Fitting a nanobody to a DUF296 protein

The target is a DUF296 domain-containing protein from Caldisphaera sp., and the binder is a nanobody, a single antibody domain with three variable loops, CDR1 to CDR3.

Target sequence: MKHRIDKNFIIAKLDKDEDLMFQLENLAVLYNINAGIILTGIGMLKNFEVGYFNGSNYDSININERYELVSMHGSITKNEPRLHIHVGLASPKKELIGGHLIRATVDPLVELTILKIDGSFSRVYNPETNLKEFDPVI

Starting nanobody: QVQLQESGGGLVQAGGSLRLSCAVSGILSSFSGVYWYRQAPGKQRELVAIIYSLGTTAYADSAKGRFTISRDNTKNTVYLQMDNLKPEDTAVYYCNAYRPGDAYWGQGTQVTVSS

Every structure and every effect on binding here is a computer prediction, with nothing measured. Residues are numbered sequentially along each chain, without an antibody numbering scheme.

The starting design meets the target with its framework as well as its loops. The binder's L47, I50 and A60 gather around F22 on a target helix, while its Q44 reaches target V29 and N32. In CDR2, Y52 hydrogen-bonds to target D19 and lies against target R103, and A58 also touches D19. CDR3 sets P100 against the target's strand residues Y58, H100 and I102, while the binder's Y98, A103 and W105 cover the target loop carrying E80 and P81. This design is the first running best, and each mutant is built on and compared with the running best of the moment.

Mutant 1. L54E in CDR2 and G101Q in CDR3 are together predicted to be helpful. The leucine rests on target N62, whereas the glutamate forms a salt bridge with target R103, giving that positive charge a partner. At position 101, glycine's backbone hydrogen bond to target K132 gives way to a glutamine that hydrogen-bonds to target N57 and leans on target Y58. The binder's Y98 loses its bond to target H100, and its A103 leaves E80 and P81. This mutant alone cannot tell us which change matters, and both are carried forward.

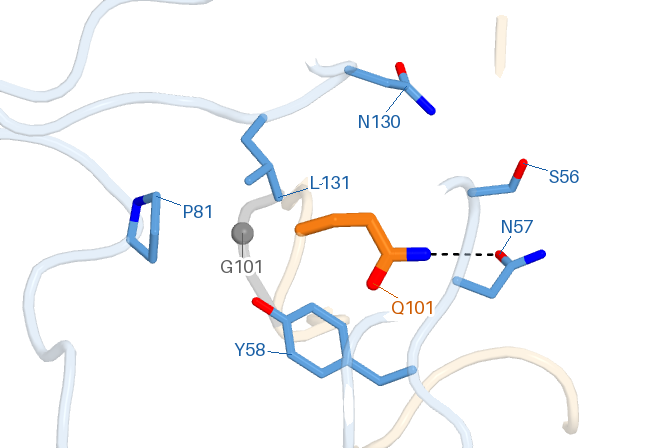
G101Q beside target N57 and Y58, with the old side chain in gray, the new one in orange and target residues in blue. The close-ups each come from a single predicted structure, whose polar contacts are dashed; the description keeps to bonds found in a majority of the models.

Mutant 2. Pairing S30N in CDR1 with the reversal Q101G is predicted to be harmless, with no real gain. Neither serine nor asparagine at position 30 keeps hold of the target. Glycine gives up the glutamine's contacts but restores the backbone bond to target K132, and the binder's Y98 and A103 recover contacts too. The two arrangements of CDR3 seem about equally good, which points to L54E as the source of the earlier gain, provided S30N is as neutral as it looks. The running best keeps S30 and Q101.

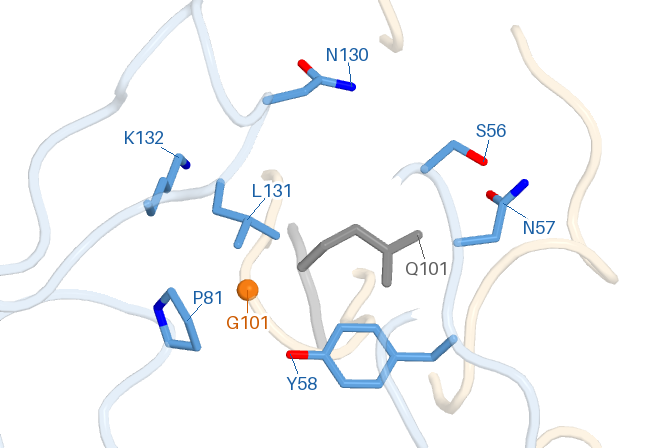
Q101G with target N57, Y58 and K132.

Mutant 3. Y52M, in CDR2, is predicted to be very harmful. Tyrosine offers a hydrogen bond to target D19 and a flat ring that sits against D19 and R103. Flexible methionine has neither the hydroxyl nor the ring, and the mutant cannot be placed on the target with any confidence. There are no new contacts to interpret, but the tyrosine appears to be an anchor, and it stays.

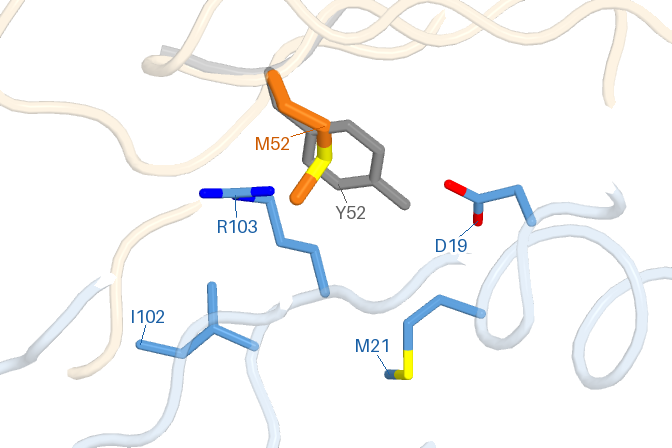
Y52M laid onto the earlier design's pose, near target D19, M21, I102 and R103.

Mutant 4. At the base of CDR3, N96K is predicted to be helpful. The short asparagine makes no lasting contact, while lysine reaches far enough to form salt bridges with both E25 on the target helix and E80 on the target loop. One positive charge serving two acids is the likely benefit. Nearby, the binder's Y37 gains a hydrogen bond to E25, and its A103 takes over from W105 in lying against E80. K96 joins the running best.

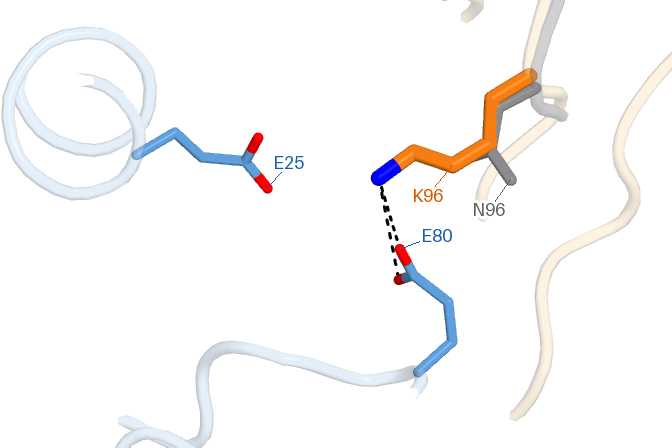
N96K with target E25 and E80.

Mutant 5. The CDR1 change S32Y is predicted to be harmful. Serine only grazes target I102, and tyrosine settles against both I102 and target Y58. However, the binder's P100 already uses this surface, and it now loses contact with target H100 and I102. Binder K96 also loses its bridge to E25, although Y98 picks up target P81. The new ring probably displaces better contacts than it makes, so S32 remains.

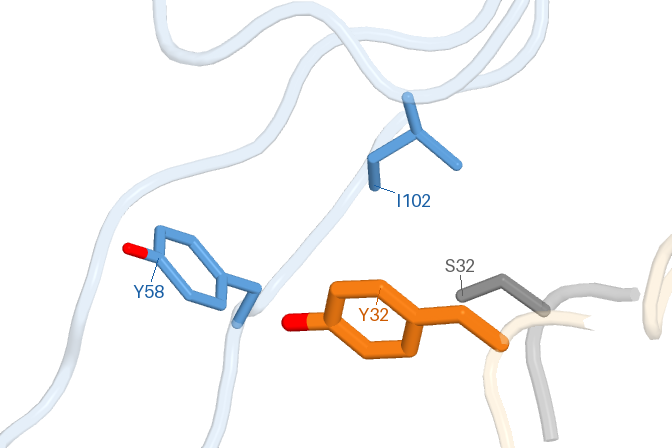
S32Y next to target Y58 and I102.

Mutant 6. E54Y in CDR2 comes with P100V in CDR3, a combination predicted to be harmful. Tyrosine spreads over target E49, N62 and R103 but cannot form the salt bridge. Valine touches target N57 and Y58, abandoning proline's contacts with H100 and I102. The binder's Q101 shifts to target P81 and L131, and its K96 lets go of E25. The lost charge, the loss of proline's rigidity or both could be responsible. Neither change is kept.

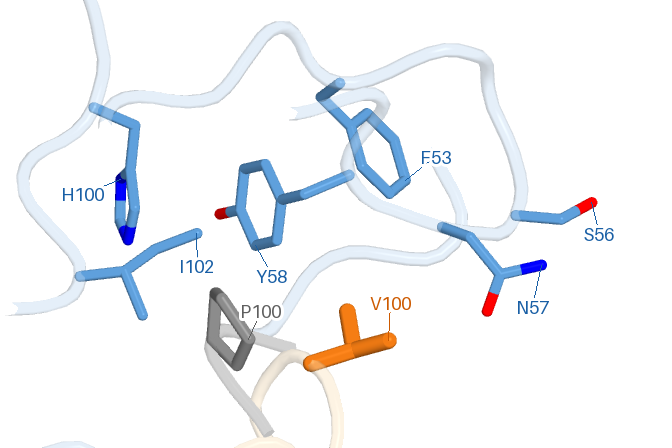
P100V among target N57, Y58, H100 and I102.

Mutant 7. I50L, a swap between isomers in CDR2, is predicted to be helpful. Both side chains lie against target F22, and the only other differences are losses: binder Q44 leaves target V29, and binder A60 leaves F22. The contacts do not explain the gain, though leucine, which branches farther from the backbone, may fit the ring more comfortably. L50 is carried forward.

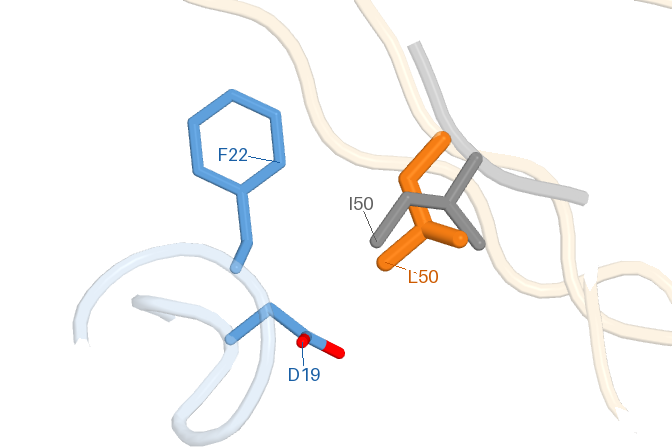
I50L with target D19 and F22.

Mutant 8. S32Y returns, now alongside L50, and is again predicted to be harmful. This time the tyrosine rests only on target I102. The framework gains contacts along the target helix, but binder P100 loses I102 and binder Q101 loses target Y58. Both tyrosine mutants separate P100 from I102, strengthening the idea that the ring competes with CDR3 for space. The running best is unchanged.

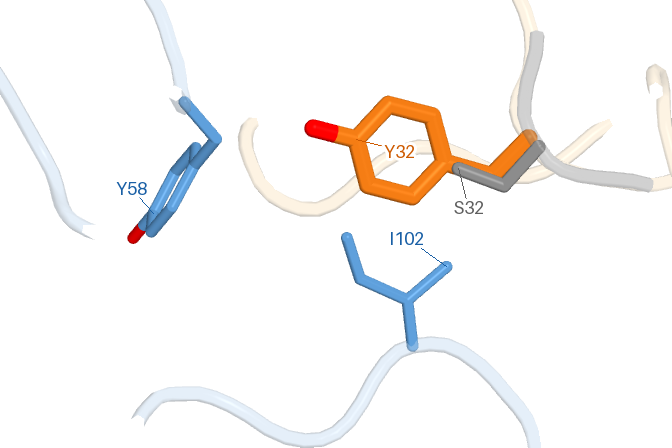
S32Y in the L50 design, with target Y58 and I102.

Mutant 9. In CDR3, R99T is predicted to be harmless, leaving things about level. Neither arginine nor threonine has a consistent partner on the target, which probably explains the tolerance. A few contacts appear elsewhere, including a hydrogen bond from binder Q101 to the backbone of target S56, without adding up to an advantage. R99 stays.

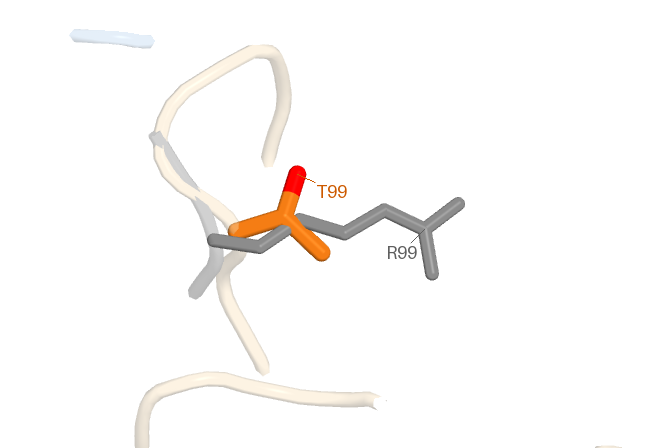
R99T, with no target residue close enough to draw.

Mutant 10. Putting a lysine into CDR2 with A58K is predicted to be severely harmful. Alanine tucks against target D19 and F22. Lysine loses F22 and merely brushes target D17, D19 and T105, forming no salt bridge despite the two acids. It seems too long for this snug spot: an opposite charge nearby is of little use unless the geometry lets the pair meet. The change is dropped.

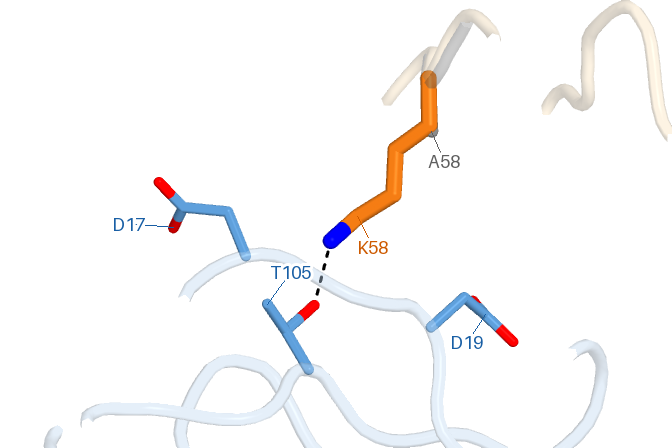
A58K, with the old binder laid onto the new pose, near target D17, D19 and T105.

Mutant 11. A58Y, at the same position, is predicted to be harmful, though less so than lysine. Tyrosine keeps alanine's contacts with target D19 and F22 and adds E18, but the binder's E54 no longer lies as closely against target R103. With both a charged and an aromatic replacement faring worse, size is the likely common problem. A58 is retained.

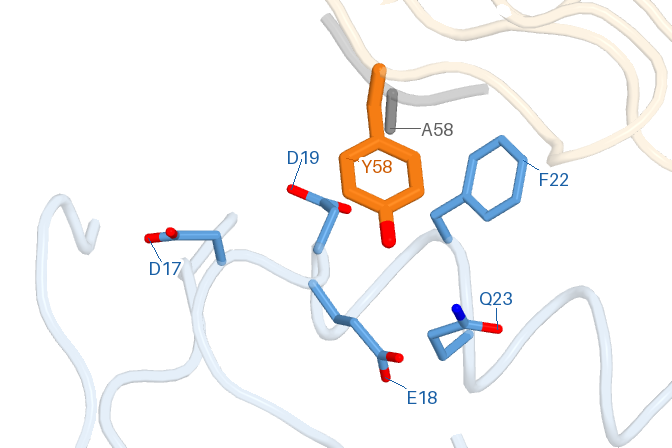
A58Y beside target E18, D19 and F22.

Mutant 12. P100F in CDR3 is predicted to be harmless but no improvement. Phenylalanine keeps target Y58 and trades H100 and I102 for target F53, S56, N57 and L131. The framework gains helix contacts, while binder K96 loses its bridge to E25 and Q101 comes off target Y58. The broad ring may repay these losses by covering a new patch. Proline is thus replaceable, but it remains in the running best.

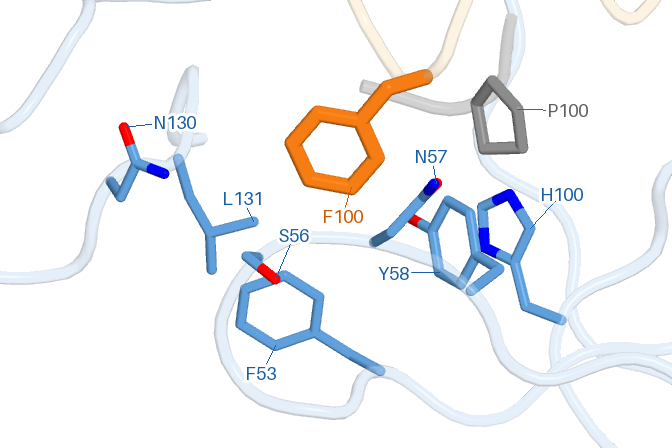
P100F among target F53, S56, N57, Y58 and L131.

Mutant 13. Back in CDR1, S32R is predicted to be harmless, making little difference overall. Arginine lies against target I102, which serine only skims, and forms a salt bridge with target E49. It also brings its charge close to target R103, so attraction and repulsion may roughly cancel. Binder P100 loses H100 and Q101 loses target Y58, but P100 keeps I102, suggesting that a flexible chain shares this space better than a tyrosine ring does. S32 is kept.

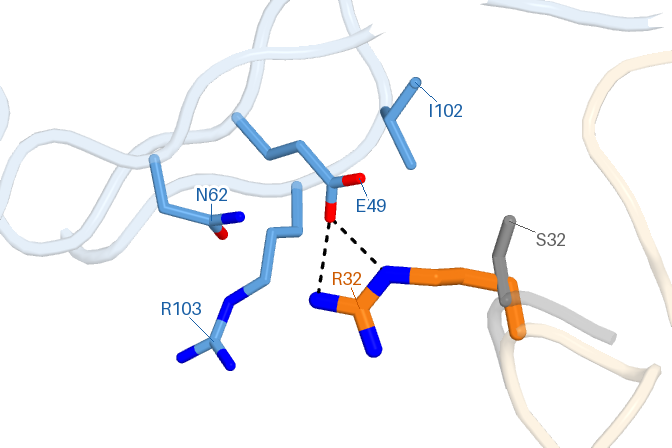
S32R with target E49, N62, I102 and R103.

Mutant 14. Removing a hydroxyl from CDR3 with Y98F is predicted to be helpful. In the running best, the tyrosine only just reaches target M21, P81 and H100, and phenylalanine makes no persistent contact at all. The gains appear along the target helix, where binder Y35 meets F22, Y37 meets E25 and L47 meets N26. Perhaps shedding a polar group that no longer bonds to the target lets this face settle closer. F98 enters the running best.

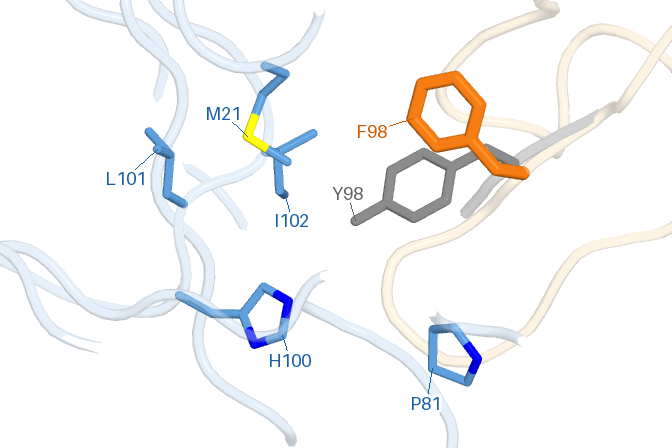
Y98F near target M21, P81 and H100.

Mutant 15. Y35F removes a hydroxyl in CDR1 and is predicted to be harmless, with nothing gained. Either ring sits against target F22 and E25, so the ring itself appears to do the work. The running best keeps Y35.

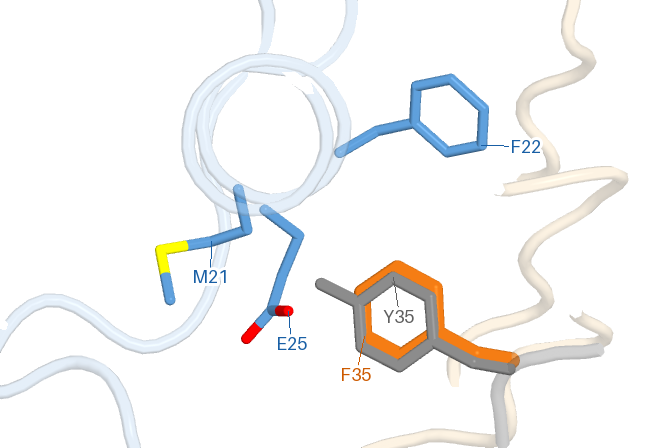
Y35F with target M21, F22 and E25.

The best design overall is mutant 14, carrying I50L, L54E, N96K, Y98F and G101Q. It is predicted to be far better than the starting nanobody, and its interface is modelled with confidence.

Final nanobody: QVQLQESGGGLVQAGGSLRLSCAVSGILSSFSGVYWYRQAPGKQRELVALIYSEGTTAYADSAKGRFTISRDNTKNTVYLQMDNLKPEDTAVYYCKAFRPQDAYWGQGTQVTVSS

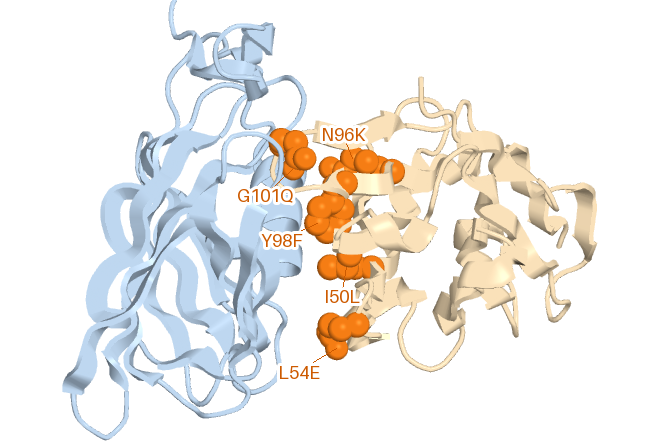
The final complex, with the target in pale blue, the binder in pale orange and side chains that differ from the start as orange spheres.

So what does this target want from a binder? The predictions favor a hydrophobic and aromatic face against the target helix around F22, supplied by the binder's Y35, Y37, L47 and L50. Leucine is preferred to isoleucine at 50, and either tyrosine or phenylalanine serves at 35. They also favor a tyrosine at 52 to engage target D19 and R103, and a lysine at 96 to bridge target E25 and E80. A glutamate at 54 facing R103 looks useful, although it is never changed on its own. In CDR3, proline or phenylalanine at 100 can cover target Y58, and phenylalanine is preferred to tyrosine at 98, apparently for indirect reasons.

The predictions argue against replacing binder Y52 with methionine, putting a large side chain at 58, or placing a tyrosine at 32. Several of the larger side chains tried touch more of the target and still bring no predicted gain, so each new contact needs weighing against those its neighbours give up.